Minibinder mutants against a Staphylococcus DUF3168 domain-containing protein

The target is a DUF3168 domain-containing protein from Staphylococcus.

Target sequence: MQSAQFQLFNYIFKQVSALGVPVITMRDYHDDVPYPFVMIQSMTDDEHKATFDSYTGRPSATLHIWGLDDDRGAHDALYMQVHNILSDDIALDGYTLFNAQINTNVSDNDTTEQTLIHTTINVEYDAH

Starting binder: PPSLFRKVMRLIARSESPEEGFEVLRELIEEYVPDNPDVYRKYDETAERVLSGDLSESEVYNIQIDLLSAIQRAIREKQQ

Here is the predicted structure of the unmutated complex.
């Protein structure tokens, strides 16, 4: 049986990938991934496990949605789909995750070439 | 080929500590906009806040990305 945190990561990866956008981890910037894409912030769990037990009863994730500012409506629609995935109760192997608490931040990031829309989503669950 | 923003974003995302991310950003300032006092001021303010150690991993990432954007604006303005 894998940890709740690892199972949550795989669940999110699968469900968000099914939306038809690229999904990557922070450590896997090996490709020139087209916008829009979702990055799952790997918690570098070894460091956070030293600070927080890998199972504290509150599994969590951080997601980043990156897009161009040329279609803010499409960015919002993608955000809403991701938010819906994260809001559901999640049945894992040996765990049930519920009571999702989600915080969202949206910002614009200027570059030398274009403006990007960056949405950060933090989610934390109760588990039993 | 990846843009400078994408390359530095990747380096920041893969850094093993906040200090490593700031080293990347400082090198970027020194290479492209070493004569811009506003960018150095923002760097110092940002580094002080992050290295106090009270921010989450996602907050640190987002703050460093915001600094990267400020550096990118300065590069663009210098090239115009």
């Amino acid at each position: 049986m894998q940890s709740a945190q690892f199972q949550l990561f795989n669940y999110i990866f699968k469900q968000v990938s099914a939306l038809g956008v690229p999904v990557i981890t922070m450590r896997d910037y090996h490709d020139d991934v087209p916008y829009p894409f979702v990055m799952i912030q790997s918690m570098t769990d070894d460091e956070h496990k030293a600070t927080f037990d890998s199972y504290t009863g509150r599994p969590s994730a951080t997601l980043h949605i990156w897009g161009l500012d040329d279609d803010r409506g499409a960015h919002d629609a993608l955000y809403m789909q991701v938010h819906n995935i994260l809001s559901d109760d999640i049945a894992l192997d040996g765990y049930t995750l519920f009571n999702a608490q989600i915080n969202t931040n949206v910002s614009d990031n200027d570059t030398t070439e274009q403006t990007l829309i960056h949405t950060t989503i933090n989610v934390e669950y109760d588990a039993h | 080929p990846p843009s400078l923003f994408r390359k530095v974003m990747r380096l920041i995302a893969r850094s093993e500590s906040p200090e490593e991310g700031f080293e990347v950003l400082r090198e970027l300032i020194e290479e492209y906009v070493p004569d811009n006092p506003d960018v150095y001021r923002k760097y110092d303010e940002t580094a002080e806040r992050v290295l106090s150690g009270d921010l989450s991993e996602s907050e640190v990432y987002n703050i460093q990305i915001d600094l990267l954007s400020a550096i990118q604006r300065a590069i663009r303005e210098k090239q115009q």

All structures here are predictions, and every change in binding is a computer's assessment of them, not a measurement.

The starting binder serves as the template, the design that is mutated and compared against until a better one replaces it. Y61K changes a helix 4 tyrosine that rests against target M26, M39 and H64. The mutation is predicted to impair binding greatly. Lysine keeps only the M26 contact, and binder N62 loses its hydrogen bond to target T120. A flexible, charged chain is probably a poor substitute for a ring on this largely nonpolar patch.

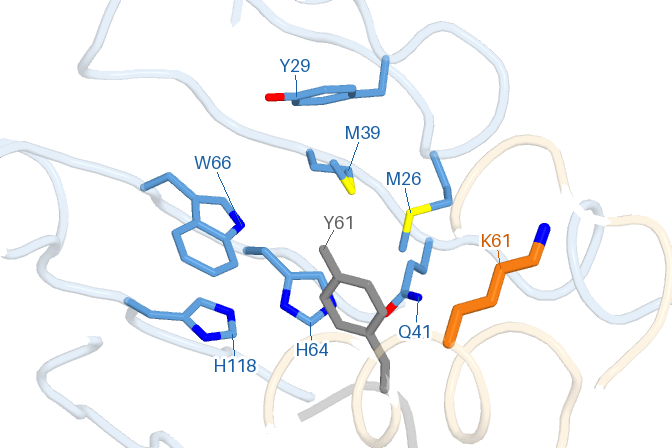
Y61K near target M26, M39 and H64, with the old side chain gray, the new one orange and target residues blue. In every panel, a dashed line is a polar contact in that particular model; a bond that most other predictions lack is treated as absent in the text.

Y61G removes the same side chain from target M26, M39 and H64. The result is a large predicted loss, and the binder cannot be placed reliably on the target. Glycine presumably leaves the patch uncovered and may also loosen the helix.

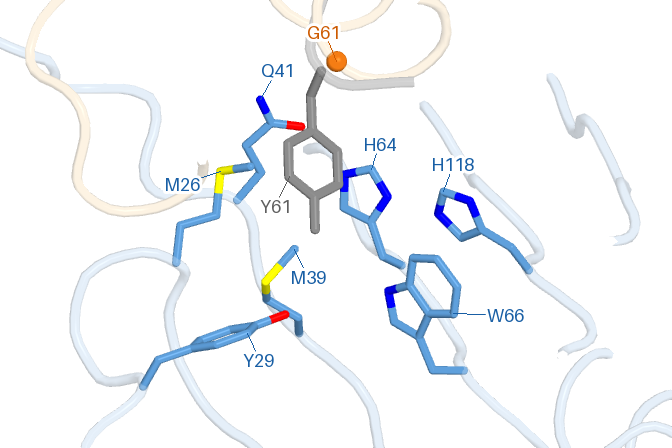
Y61G laid onto the template's pose, near target M26, M39 and H64.

R10M replaces a helix 1 arginine that lies against target Y29. This mutant is a poorer predicted binder. Methionine still touches Y29, so the contacts do not explain the drop, though the missing positive charge may matter near target D31.

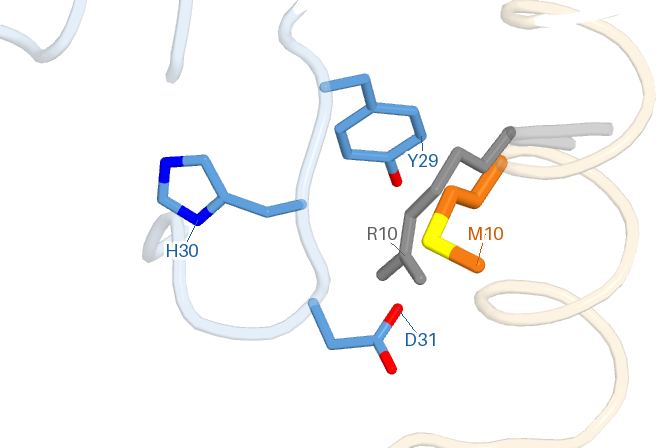
R10M beside target Y29, H30 and D31.

Q72H alters a helix 4 glutamine that touches target loop residues T111 and T112 and hydrogen-bonds to the backbone and side chain of T112. It is predicted to impair binding. Histidine reaches both threonines without forming those bonds, while binder R73 and I75 lose packing against target D110 and T112, respectively. The stiffer ring probably cannot position its polar atoms as the amide does.

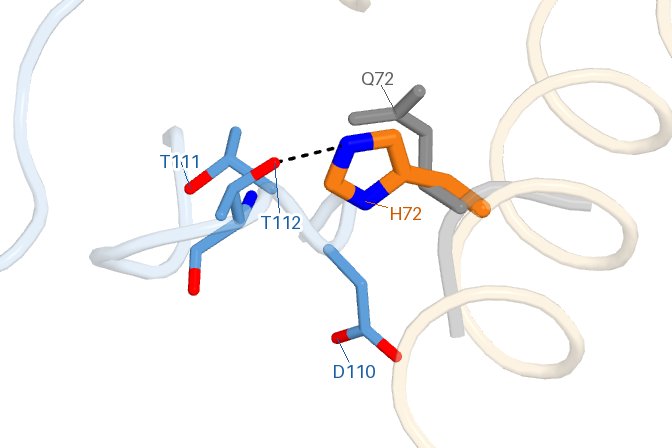
Q72H beside target D110, T111 and T112.

Y61F takes the hydroxyl off the ring that meets target M26, M39 and H64. This brings a predicted gain, and the mutant becomes the template. Phenylalanine contacts target M26, H64 and W66. Given the lysine and glycine results, the patch seems to want an aromatic ring, preferably without a polar group that is costly to bury.

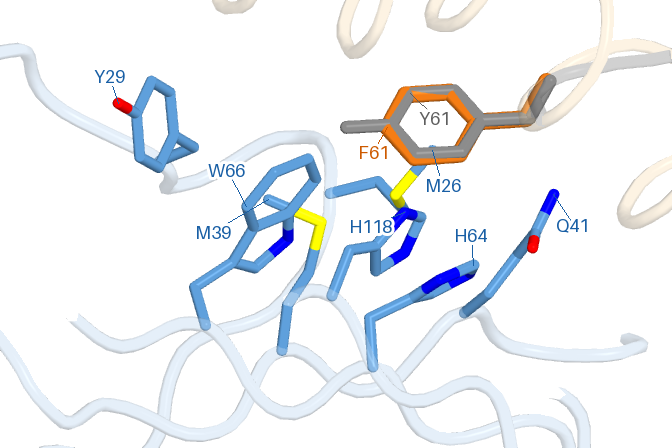
Y61F among target M26, M39, H64 and W66.

I65F enlarges a helix 4 residue that sits against target W66. The predicted loss is large. The new ring also touches W66, but binder F61 no longer does, and binder R10 and R14 lose contacts with target D31 and R27. The extra bulk likely crowds F61 and shifts the binder.

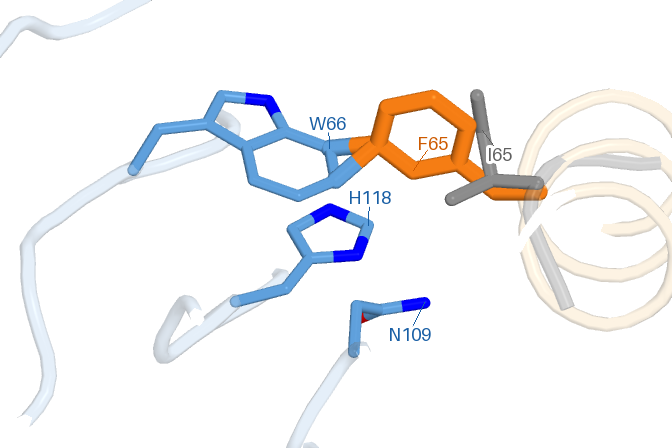
I65F near target W66, N109 and H118.

F61M exchanges the ring touching target M26, H64 and W66 for a flexible nonpolar chain. The mutant is a much poorer predicted binder. Methionine meets target M26 and Q41 but neither H64 nor W66, and binder M9 also loses W66. Hydrophobicity alone appears insufficient at position 61, where a flat ring probably fits the neighboring target rings better.

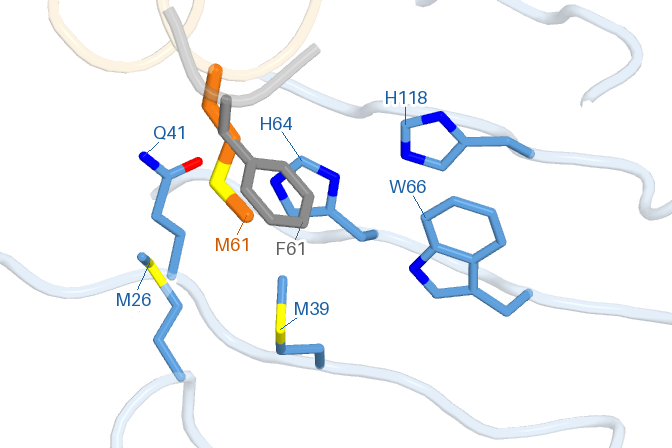
F61M among target M26, Q41, H64 and W66.

R6Q changes a helix 1 arginine that contacts target Y29, D31 and Y35, with hydrogen bonds to Y29 and the backbone of D31 and V33. It is predicted to improve binding and joins Y61F in the template. Glutamine hydrogen-bonds to both tyrosines and the V33 backbone, and touches target D32. The backbone of binder S3 gains a bond to D32, although binder R10 loses its salt bridge to D31. The shorter, neutral amide may fit this loop more closely.

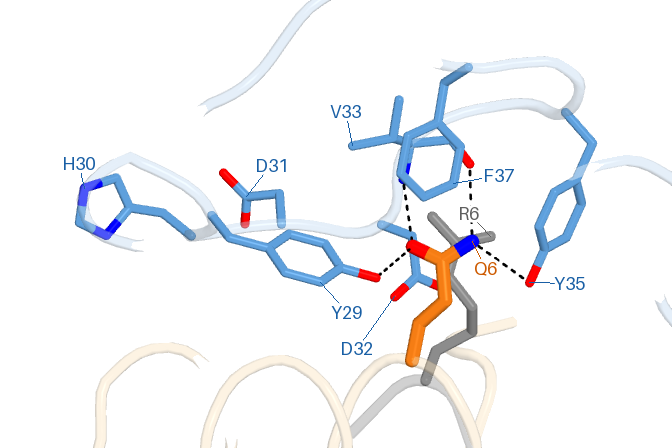
R6Q beside target Y29, D31, D32, V33 and Y35.

D66L puts leucine in place of a helix 4 aspartate that hydrogen-bonds to target N109. Predicted binding is essentially unchanged, and the template keeps aspartate. Leucine only grazes N109, and binder F5 loses its contact there too. The hydrogen bond may be worth little because water could satisfy the same groups.

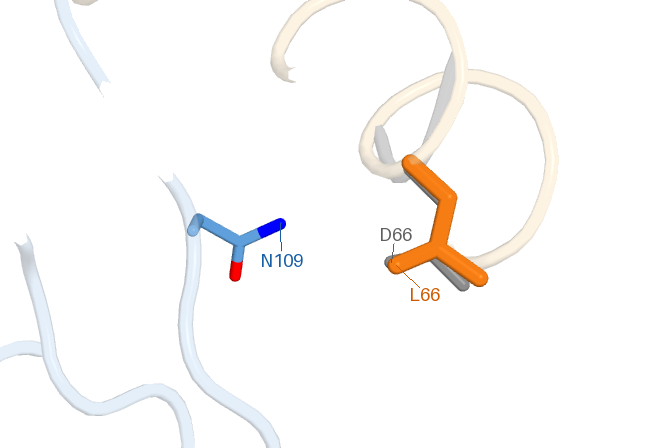
D66L next to target N109.

N62M replaces a helix 4 asparagine that hydrogen-bonds to T120 on a target strand. It is predicted to impair binding severely. No dependable model of the complex emerges, so the cause is uncertain. The longer methionine may not fit against the sheet, and it cannot reproduce the amide's bonding.

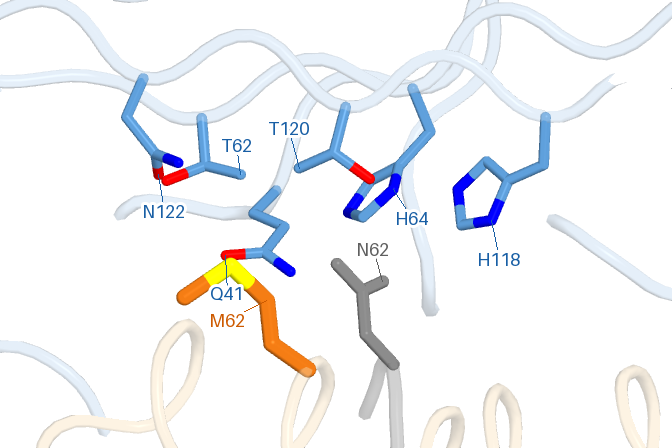
N62M near target H64, H118, T120 and N122.

Q6E puts a charge on the side chain that bonds to target Y29, Y35 and the V33 backbone. The outcome is a predicted loss. Glutamate holds only Y35, and binder S3 loses its bond to target D32. Unlike glutamine, it cannot donate a hydrogen bond, and the acidic D32 probably repels it.

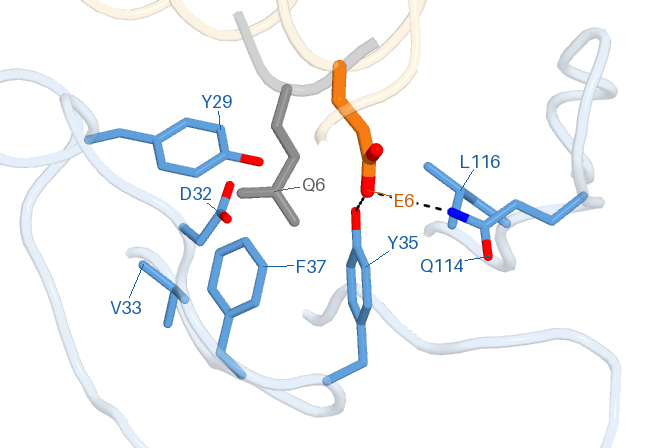
Q6E beside target Y29, D32, V33 and Y35.

R10Y swaps an arginine that, in the current template, touches target Y29, H30 and D31, bonds to the H30 backbone and forms a salt bridge with D32. This is a far poorer predicted binder. Tyrosine finds no consistent partner, and binder Q6 and M9 each lose an interaction with Y29. A rigid, neutral ring seems ill suited to this acidic loop.

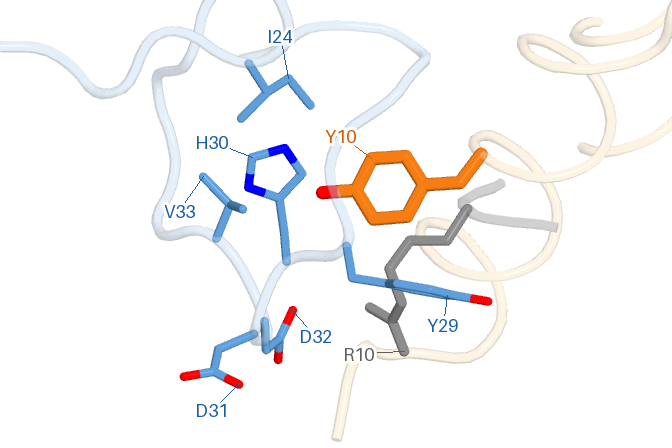
R10Y near target Y29, H30, D31 and D32.

S58N lengthens a helix 4 serine that touches target T62. Predicted binding stays about the same, so serine is retained. Asparagine hydrogen-bonds to target Q41 and T62 and reaches M43, while the backbone of binder E57 loses its bond to Q41. That loss and the cost of stripping water from the amide may cancel the added contacts.

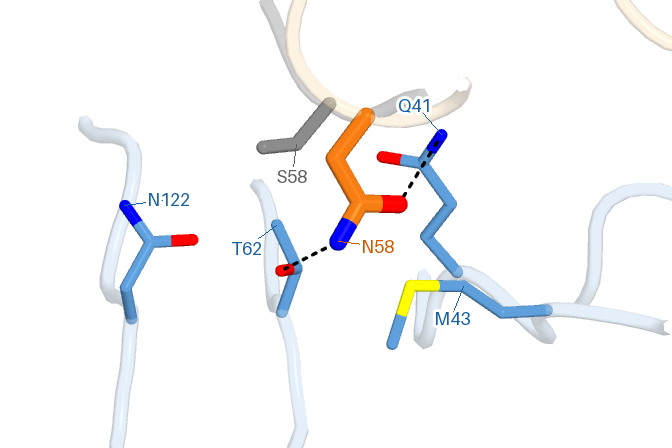
S58N beside target Q41, M43 and T62.

M9F introduces a ring where a helix 1 methionine contacts target Y29 and W66. A large predicted loss follows, and the binder's position on the target becomes uncertain. Methionine can plausibly bend to fit these aromatic residues in a way that phenylalanine cannot.

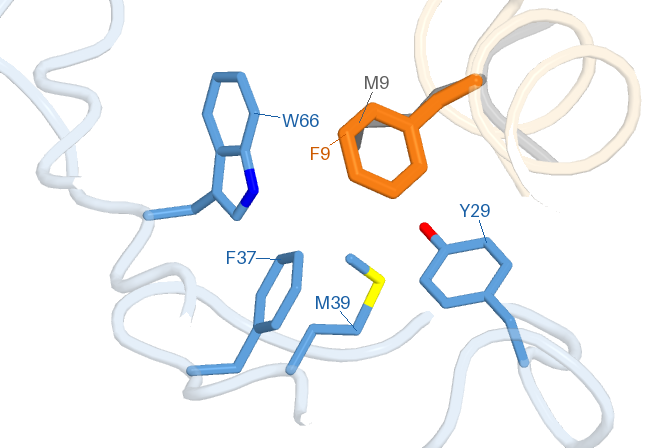
M9F among target Y29, F37, M39 and W66.

F5S shrinks a helix 1 residue that lies against target W66, N109, T111 and L116. The mutation is predicted to impair binding sharply. Serine keeps T111 and hydrogen-bonds to target E113, but the other contacts go, and binder Q6 parts from target Y29. The new polar bond apparently cannot make up for the lost nonpolar packing.

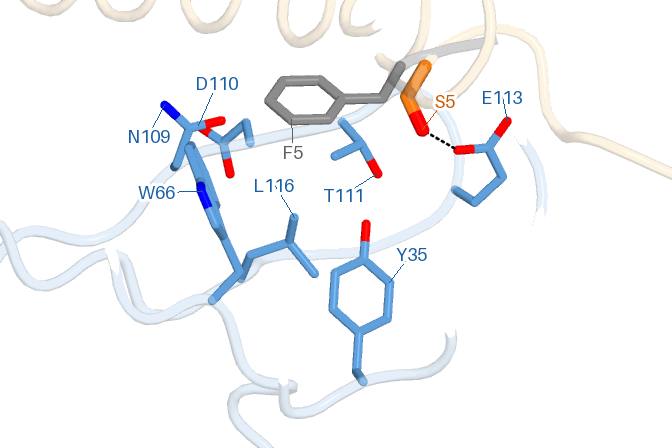
F5S near target W66, T111, E113 and L116.

R10G removes the side chain that runs along target Y29, H30 and D31 and pairs with D32. The mutant is a poorer predicted binder. Glycine scarcely reaches Y29, and binder S3 and Q6 lose bonds to D32 and Y29, respectively. Arginine probably helps hold this loop against the binder. The loss is smaller than for R10Y, suggesting that a misfitting ring costs more than a gap.

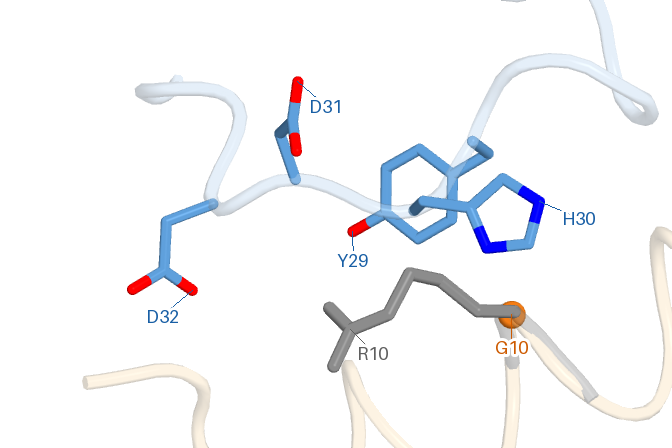
R10G beside target Y29, H30, D31 and D32.

The best design overall is R6Q+Y61F, a far better predicted binder than the start, with a confidently modelled interface.

Final binder: PPSLFQKVMRLIARSESPEEGFEVLRELIEEYVPDNPDVYRKYDETAERVLSGDLSESEVFNIQIDLLSAIQRAIREKQQ

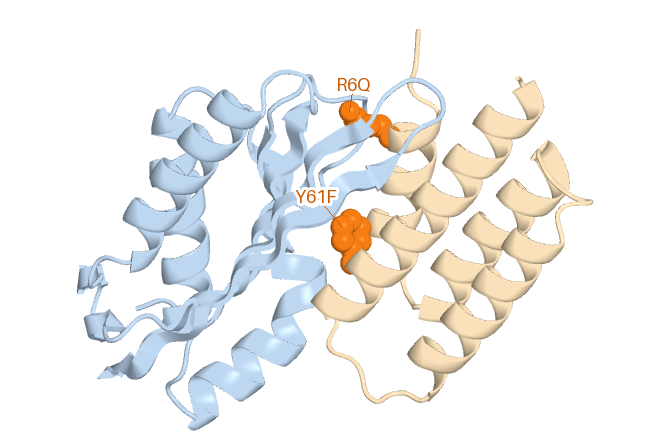
The final complex, with the target pale blue, the binder pale orange and the R6Q+Y61F side chains as orange spheres.

The predictions favor a closely fitted nonpolar core around target W66, M26 and H64. Binder position 5 does much better with phenylalanine than serine, and position 61 prefers phenylalanine to tyrosine, with lysine, glycine and methionine to be avoided. In the final model F61 touches target M26, M39 and H64, so its advantage may not depend on reaching W66. Rings are not welcome everywhere: binder M9 and I65 are both far better left as they are than enlarged to phenylalanine.

Around that core, the predictions favor specific polar side chains. The target loop from Y29 to Y35 is best matched by glutamine at binder position 6, ahead of arginine or glutamate, and by arginine at position 10, ahead of methionine, glycine or tyrosine. Binder N62 and Q72 should keep the amides that bond to target T120 and T112. Binder positions 58 and 66 each tolerate the substitution tried, so adding or removing a hydrogen bond need not change predicted binding.